Tuning an antibody against an Alistipes MarR regulator

The target is a MarR family transcriptional regulator from Alistipes, possibly just one domain of it: MILKPLHIRFLAAMQNIVEDKKARRVVPSAALSMELVHFLKLSRAEVERIGAELATAGEISTGDTINQKYYKPSNE

The starting antibody Fv, with VH and VL each numbered sequentially: VH: QVQLVESGPGLVQPSQSLSITCTVSGFSLNQNYMHWVRQSPGKGLEWLGVIFHRGNVNYNAAFISRLSITKDNSKSQVFFKMNSLQPNDTAVYYCDRSKFVFVASDYWGQGTLVTVSA VL: DVLMTQSPLSLPVSLGDQASISCRSSQTLDDGYLFTFVEWYLQKPGQSPKLLIYKLYNRAYGVPDRFSGSGSGTDFTLKISRVEAEDLGVYYCFQGFALTFTFGGGTKLEIK

Predicted complex (target, then binder):
Amino acid sequence: MILKPLHIRFLAAMQNIVEDKKARRVVPSAALSMELVHFLKLSRAEVERIGAELATAGEISTGDTINQKYYKPSNE
Amino acid sequence: QVQLVESGPGLVQPSQSLSITCTVSGFSLNQNYMHWVRQSPGKGLEWLGVIFHRGNVNYNAAFISRLSITKDNSKSQVFFKMNSLQPNDTAVYYCDRSKFVFVASDYWGQGTLVTVSA
Amino acid sequence: DVLMTQSPLSLPVSLGDQASISCRSSQTLDDGYLFTFVEWYLQKPGQSPKLLIYKLYNRAYGVPDRFSGSGSGTDFTLKISRVEAEDLGVYYCFQGFALTFTFGGGTKLEIK
């Protein structure tokens, strides 16, 4: 798959959020939908669509919290 | 321990294709991003593209029509192919590794010079 | 799309001097909430580029603390507090924010 610019920006933001949480020892160390909304300046629907595309491509894993999705590298 | 070695043809005739193999050791291709960058006197350093953990790619738009990056995780090899070379494609070609999707490339190969005949 | 313009093109110094290298982007790389993906590389003669700074101000592993990165918007700076002989070579800035990742044209740090 050829990834588009928004996929790359999503991955960069997600990776930075995850690495920051690991450095601060926050568990779980995953990026939340609304954190990505804030950093990417996109709607929640757009963030979750991009996240689903990247998960289908195998580059990330995604799951649910009580009220939003989370995202992390697929090897974690 | 980390090594990257580019292996390419050296000389290419105009309009021919370029194939370069990057052979890596000391890390896994499925946990690292592999970038290709070239360097020429006329254009300096140019980012060409990246291959992701699962084989997804992103290419520099100026090269997307003639560039293909693939890999074989079991052989620890990344393959770079560029079609329709012209003399201004003469450059040193590098593969480089990053743990992050932004370049941040902490290990580079030595580079391989590719000359396209005038 | 994004041009990275470095200045000066050549920076002659004496050992022990402070050096500053400037990089200017053709568009803003900071929107107040995103991480700034500006990088600095050093290429010594006959060698491949070596990462010095990533995400604007983070030093790569093994890079001495005399190297520091700073900036915002369109203006970015690499500083070397006390130049050593091993610091000589060509410095490149890089942006990983826009659609196509781009390098600056280089600044040669050399002895007077």
């Amino acid at each position: 798959m050829i990834l588009k610019p928004l996929h790359i920006r999503f991955l960069a933001a997600m990776q930075n959020i995850v690495e920051d949480k690991k450095a601060r020892r926050v568990v779980p160390s995953a990026a939340l939908s609304m954190e990505l909304v804030h950093f990417l300046k996109l709607s929640r629907a757009e963030v979750e669509r991009i996240g689903a595309e990247l998960a289908t491509a195998g580059e990330i894993s995604t799951g649910d919290t009580i009220n939003q999705k989370y995202y992390k590298p697929s090897n974690e | 321990q980390v090594q990257l070695v580019e292996s390419g043809p050296g000389l290419v005739q105009p309009s021919q294709s370029l194939s370069i193999t990057c052979t890596v050791s000391g890390f896994s291709l499925n946990q690292n991003y592999m970038h290709w960058v070239r360097q020429s006197p006329g254009k300096g350093l140019e980012w060409l593209g990246v291959i992701f953990h699962r084989g997804n790619v992103n290419y520099n738009a100026a090269f997307i029509s003639r560039l293909s990056i693939t890999k074989d995780n079991s052989k620890s090899q990344v393959f770079f192919k560029m079609n329709s070379l012209q003399p201004n494609d003469t450059a040193v070609y590098y593969c480089d590794r990053s743990k992050f999707v932004f370049v941040a490339s902490d290990y580079w190969g030595q580079g391989t010079l590719v000359t396209v005949s005038a | 799309d994004v041009l990275m313009t470095q200045s000066p093109l050549s920076l002659p110094v004496s050992l022990g001097d402070q050096a500053s290298i400037s990089c200017r982007s053709s568009q803003t790389l900071d929107d107040g909430y995103l991480f700034t993906f500006v990088e600095w590389y050093l290429q010594k003669p006959g060698q491949s580029p070596k990462l010095l700074i990533y995400k604007l101000y983070n030093r790569a592993y093994g890079v001495p603390d005399r190297f520091s990165g700073s900036g915002s918007g369109t203006d970015f700076t690499l500083k070397i507090s006390r130049v050593e002989a091993e610091d000589l070579g060509v410095y490149y800035c890089f942006q990983g924010f826009a659609l196509t990742f781009t390098f600056g044209g280089g600044t040669k740090l050399e002895i007077k």

All structures and binding effects here come from computation, and none has been measured in a laboratory.

1. Problem: VL Leu34, in CDR-L1, rests against Phe39 on a target helix. What does the swap L34W do? Solution: The complex is predicted to be about as stable as before, so the starting design remains the running best. Tryptophan meets the same Phe39, and its larger ring finds no additional partner.

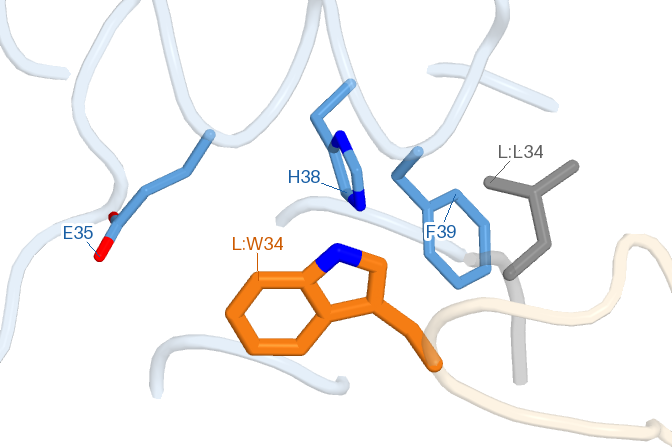
VL L34W near target Glu35, His38 and Phe39, with the old binder overlaid on the new pose, the old side chain gray, the new one orange and target residues blue. These views use one predicted model apiece and draw its polar contacts as dashes; the text goes by what most predictions agree on, which may be fewer bonds.

2. Problem: VH Val57, in CDR-H2, pairs its backbone with target Met1 and Leu3 and leans on Ile2. How does V57L fare? Solution: This swap is predicted to stabilize the complex and joins the running best. Leucine keeps the same contacts, while nearby ones are both gained and lost. Its longer side chain may fit Ile2 better, though the contacts do not settle the cause.

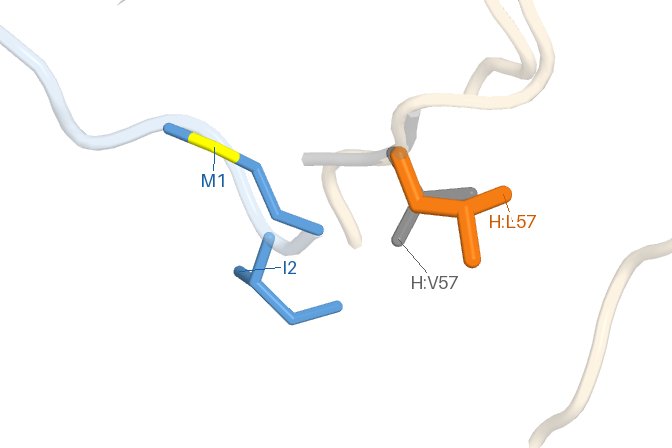
VH V57L beside target Met1 and Ile2.

3. Problem: VH Tyr33, in CDR-H1, now only grazes target Gln15. What happens with Y33R? Solution: The prediction is a destabilized complex, and tyrosine stays. Arginine finds no lasting partner, and VH Leu57 loses its contact with target Ile2. An unpaired charge at the interface is probably costly.

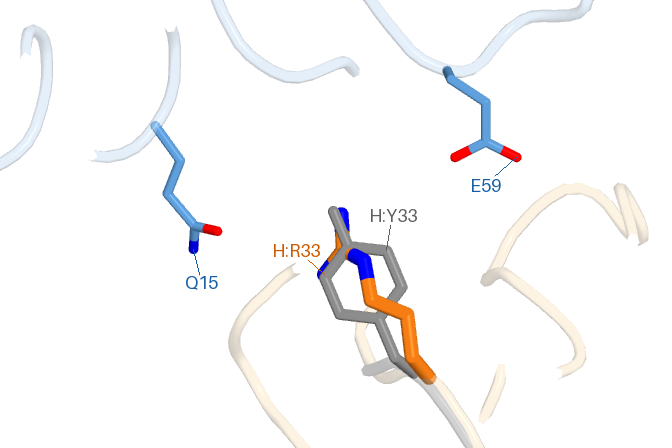
VH Y33R with target Gln15 and Glu59.

4. Problem: What about Y33E, which puts an acid in place of that same VH tyrosine near target Gln15? Solution: It too is predicted to destabilize the complex and is dropped. The glutamate sits close to target Glu59, where like charges probably repel, and CDR-H3 loses its backbone hydrogen bonds to Gln15. With both charges faring poorly, this position seems to prefer a neutral ring.

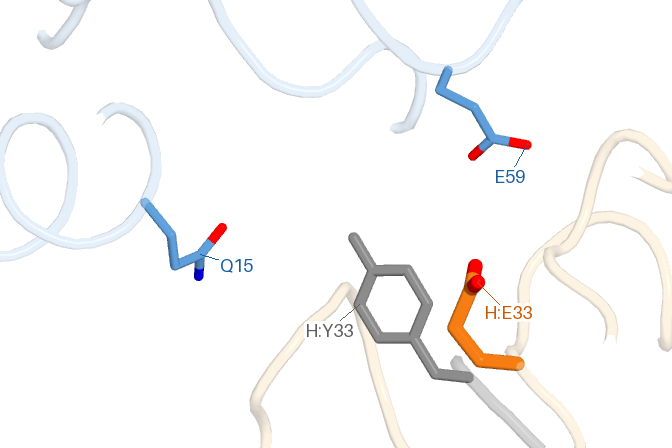
VH Y33E with target Gln15 and Glu59.

5. Problem: VH His53, in CDR-H2, makes only glancing contact with Glu59 in a target loop. What comes of H53L? Solution: A predicted stabilization carries this candidate forward as the running best. Leu53 forms a backbone hydrogen bond to Glu59, and VH Asn58 regains a contact with target Ile8. Since the bond uses the main chain, leucine likely helps by letting the loop settle.

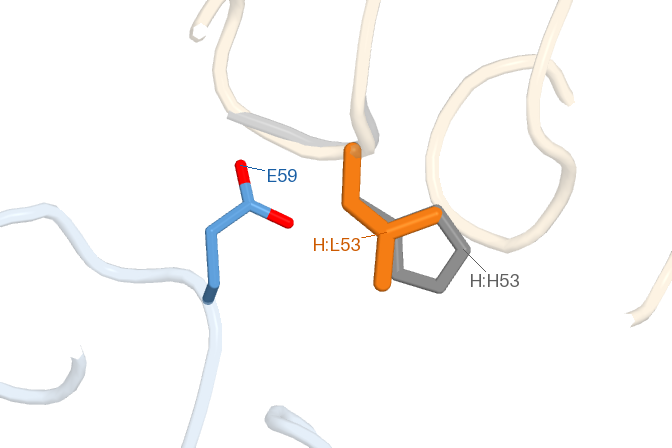
VH H53L next to target Glu59.

6. Problem: VH Arg54 lies against target Gly58 and hydrogen-bonds to Glu59 through its backbone. What follows from R54G? Solution: Removing the side chain is predicted to stabilize the complex, and the swap is kept. The backbone bond survives, VH Asn30 and Gln31 gain contacts with target Asn75, and VH Asn56 packs against Met1. Arginine had no salt bridge to Glu59, and its bulk may have hindered a closer fit.

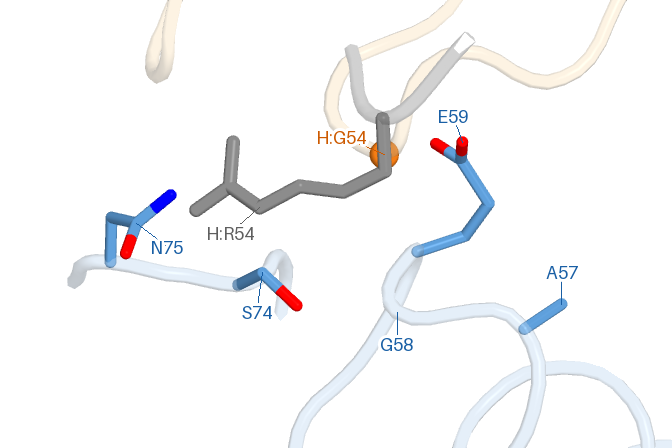
VH R54G among target Ala57, Gly58, Glu59, Ser74 and Asn75.

7. Problem: VL Ala98, in CDR-L3, has no consistent contact with the target. Does A98Q change the picture? Solution: Predicted stability holds level, and alanine stays. Glutamine just brushes target Pro5, probably too lightly to matter, while VH contacts shuffle in both directions.

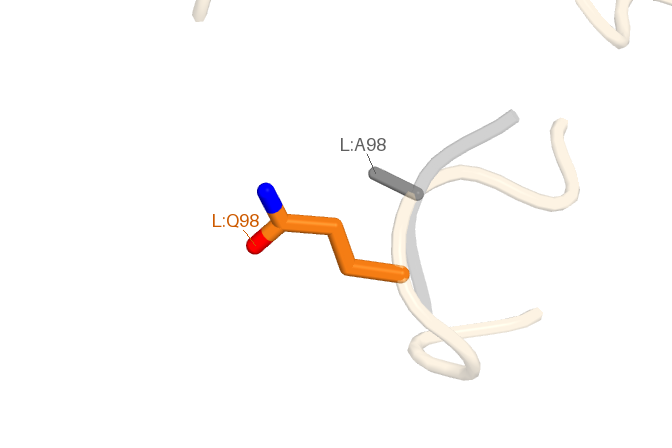
VL A98Q, with no target residue near enough to draw.

8. Problem: VL Leu99 covers Pro5 and Ile8 at the start of a target helix. How does L99P compare? Solution: The swap is predicted neither to stabilize nor to destabilize the complex, so it is set aside. Proline keeps Pro5 but lets go of Ile8, suggesting that the second contact contributes little.

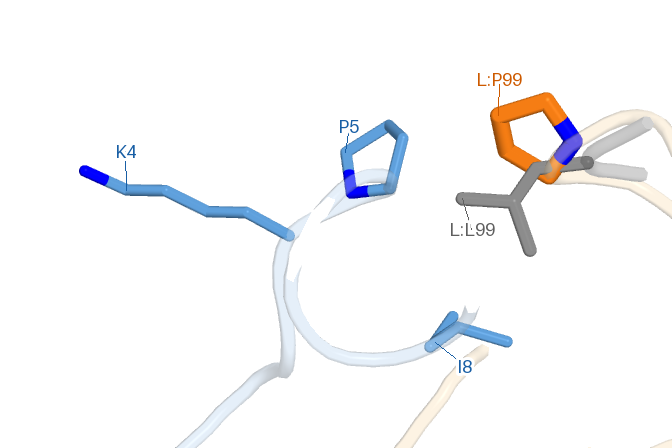
VL L99P near target Lys4, Pro5 and Ile8.

9. Problem: VH Phe52, in CDR-H2, nestles against target Leu3, Ile8, Leu11 and Glu59. What is the effect of F52M? Solution: The two versions are about even in predicted stability, and phenylalanine remains. Methionine reaches all those partners except Leu11, while VH Val101 picks up Ile8 and Gln15. This largely hydrophobic patch apparently does not require an aromatic ring.

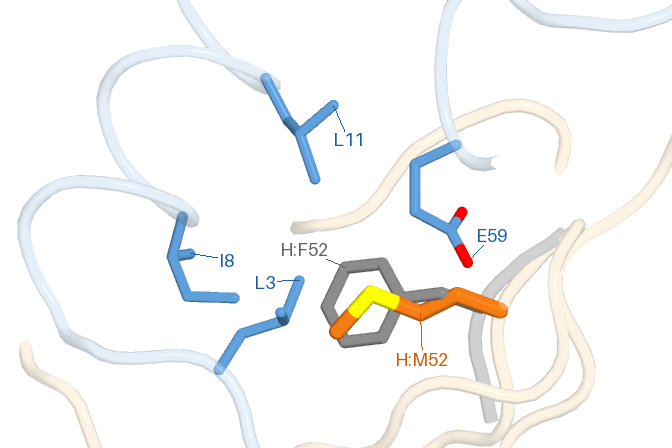
VH F52M with target Leu3, Ile8, Leu11 and Glu59.

10. Problem: VH Phe100, in CDR-H3, lies along Gln15 and Glu19 on the target helix. What does F100W bring? Solution: No appreciable change in stability is predicted, and the running best stands. Tryptophan covers the same two polar residues, which probably offer little reward for extra hydrophobic surface.

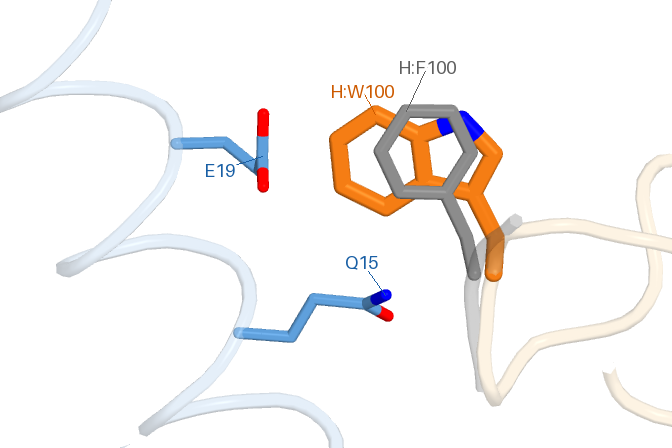
VH F100W alongside target Gln15 and Glu19.

11. Problem: Back at VL Leu99, which contacts target Pro5 and Ile8, how does L99V play out? Solution: The complex is expected to stay about as stable, and leucine is retained. The shorter valine loses Pro5 and scarcely reaches Ile8. Together with the proline candidate, this suggests that little depends on packing here.

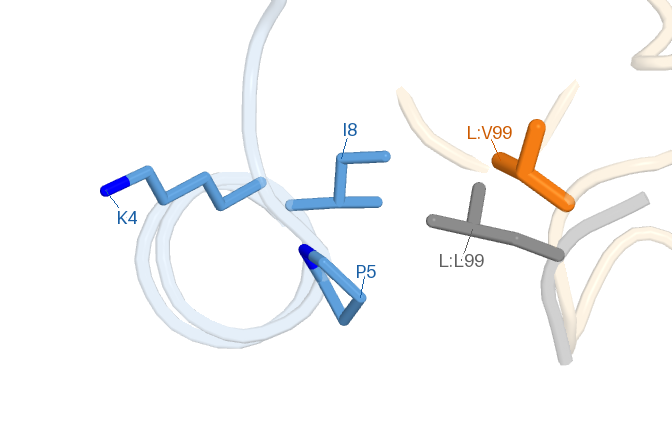
VL L99V near target Lys4, Pro5 and Ile8.

12. Problem: VH Gly54 holds target Glu59 through a backbone hydrogen bond. Where does G54N lead? Solution: Predicted stability is essentially unchanged, so glycine stays. Asparagine keeps that bond, adds another to the backbone of Ala57 and touches Gly58, while VH Asn56 stops packing against Met1. A small neutral side chain evidently fits, so the earlier gain probably came from shedding arginine's length or charge.

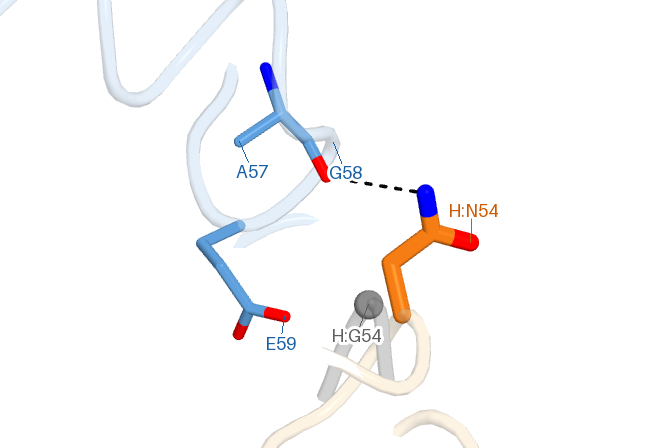
VH G54N beside target Ala57, Gly58 and Glu59.

13. Problem: VH Asn56 hydrogen-bonds to target Glu59 and to the backbones of Met1 and Ala57, and packs against Met1, Leu3 and Glu59. What does N56E do? Solution: This candidate is predicted to destabilize the complex and goes no further. Glutamate keeps the packing but loses the hydrogen bonds, and VH Leu57 loses its backbone pairing with Leu3. The likely cause is that an amide able to donate hydrogen bonds gives way to a negative charge beside Glu59.

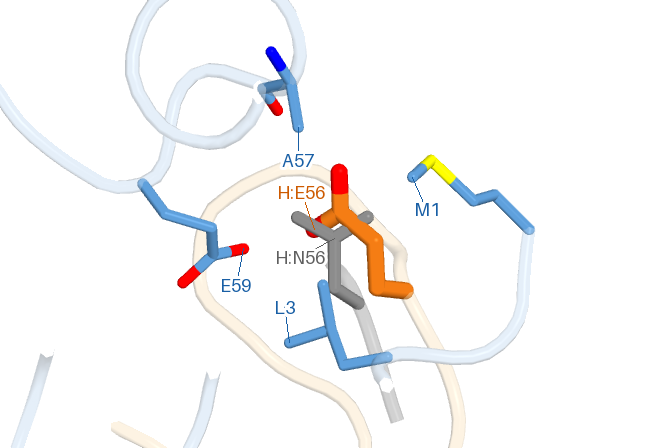
VH N56E among target Met1, Leu3, Ala57 and Glu59.

14. Problem: VL Asp31, in CDR-L1, forms a salt bridge with target Arg9 in the running best. How does D31E turn out? Solution: The swap is predicted to be neutral for stability and is not kept. The longer acid holds no steady contact, so the bridge seems to add little, perhaps because water competes for both charges.

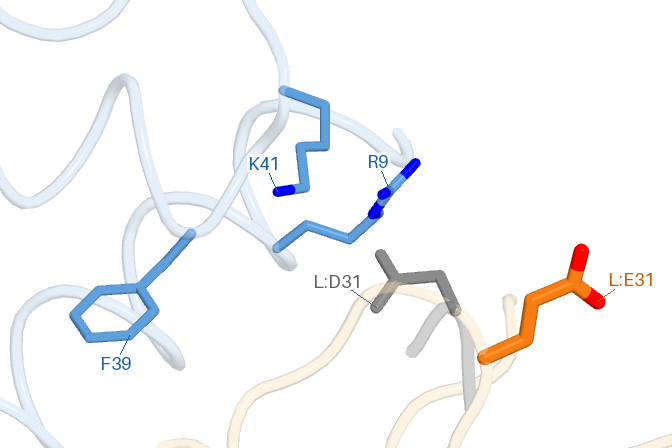
VL D31E with target Arg9, Phe39 and Lys41.

15. Problem: VL Tyr33, also in CDR-L1, sits against target His38 and Lys41. What happens with Y33W? Solution: The prediction shows a similarly stable complex, and tyrosine keeps its place. Tryptophan contacts Arg9, Phe39 and Leu40 instead, apparently trading one surface for another of similar value.

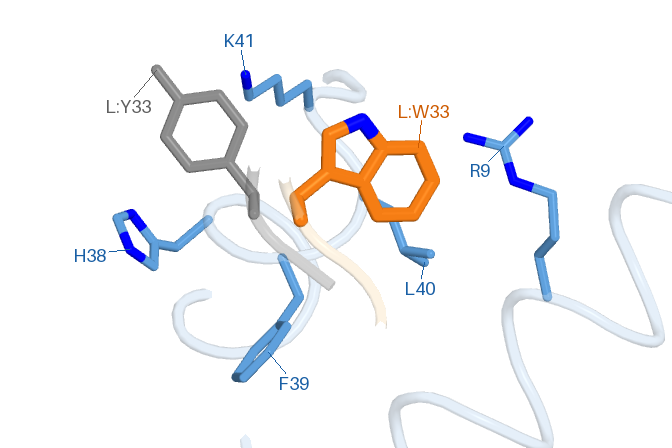
VL Y33W near target Arg9, His38, Phe39, Leu40 and Lys41.

16. Problem: VH Asn30, in CDR-H1, touches Asn75 near the target's C-terminus and makes a backbone hydrogen bond to it. Does N30Y matter? Solution: The modelled complex is about equally stable, leaving the running best as it is. Tyrosine preserves both contacts, as might be expected when the bond does not use the side chain.

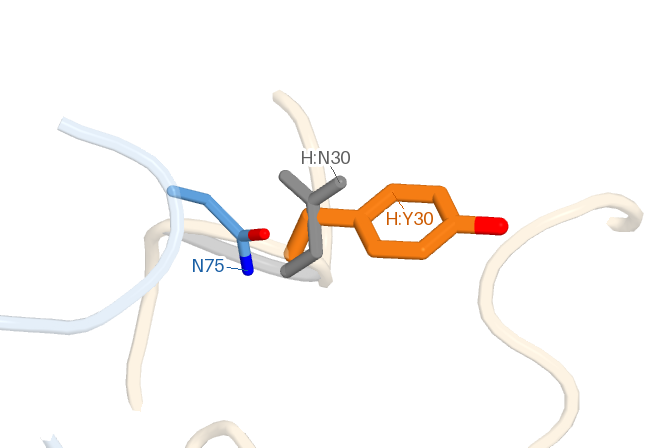
VH N30Y next to target Asn75.

17. Problem: VH Phe52 still contacts target Leu3, Ile8, Leu11 and Glu59. What is the result of F52G? Solution: Stability is predicted to remain about the same, and the swap is not adopted. Glycine retains only a faint contact with Glu59, but VH Tyr33 gains hydrogen bonds to Gln15 and Glu59, and VH Leu53 reaches Ser74. These may offset the lost packing, though the contacts do not fully explain such tolerance.

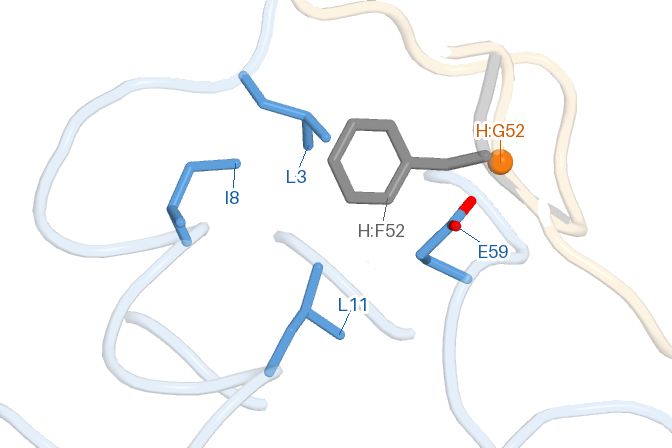
VH F52G with target Leu3, Ile8, Leu11 and Glu59.

18. Problem: VH Phe102, in CDR-H3, only skims target Gln15. How does F102W fare? Solution: The complex is predicted to be no more or less stable, so phenylalanine stays. Tryptophan packs against Gln15 and Asn16, but VH Phe100 loses its own contact with Gln15. The neighboring rings may simply compete for the same surface.

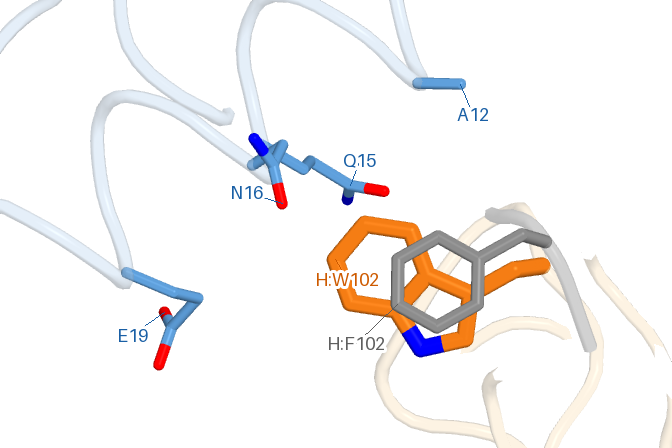
VH F102W near target Ala12, Gln15, Asn16 and Glu19.

The best design overall carries VH V57L, H53L and R54G, all in CDR-H2. It is predicted to form a far more stable complex than the starting design, and its interface is modelled with confidence.

Its sequence: VH: QVQLVESGPGLVQPSQSLSITCTVSGFSLNQNYMHWVRQSPGKGLEWLGVIFLGGNLNYNAAFISRLSITKDNSKSQVFFKMNSLQPNDTAVYYCDRSKFVFVASDYWGQGTLVTVSA VL: DVLMTQSPLSLPVSLGDQASISCRSSQTLDDGYLFTFVEWYLQKPGQSPKLLIYKLYNRAYGVPDRFSGSGSGTDFTLKISRVEAEDLGVYYCFQGFALTFTFGGGTKLEIK

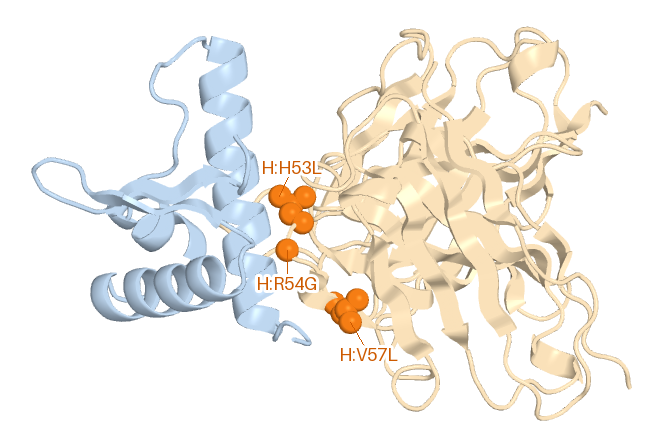
The whole final complex, with the target pale blue, the binder pale orange and the side chains that differ from the start as orange spheres.

So what does this target want from a binder? The predictions favor a CDR-H2 that fits closely against the target's N-terminus and the loop around Glu59, held largely by hydrogen bonds involving the main chain. That means leucine at VH 53, a small neutral residue such as glycine or asparagine at VH 54, a hydrogen-bonding asparagine at VH 56, and leucine at VH 57 against target Ile2.

Around that core, VH Phe100 and Val101 cover the target helix from Leu11 to Glu19, CDR-L1 presents hydrophobic and aromatic side chains to Ala12, His38 and Phe39, and CDR-H1 reaches Asn75. Larger rings at VH 30, 100 and 102 or VL 33 and 34 bring no predicted gain, while VH 52 and VL 99 tolerate smaller residues.

Above all, the predictions favor keeping charged side chains away from the region around target Glu59: avoid an acid at VH 33 or 56, and arginine at VH 33 or 54.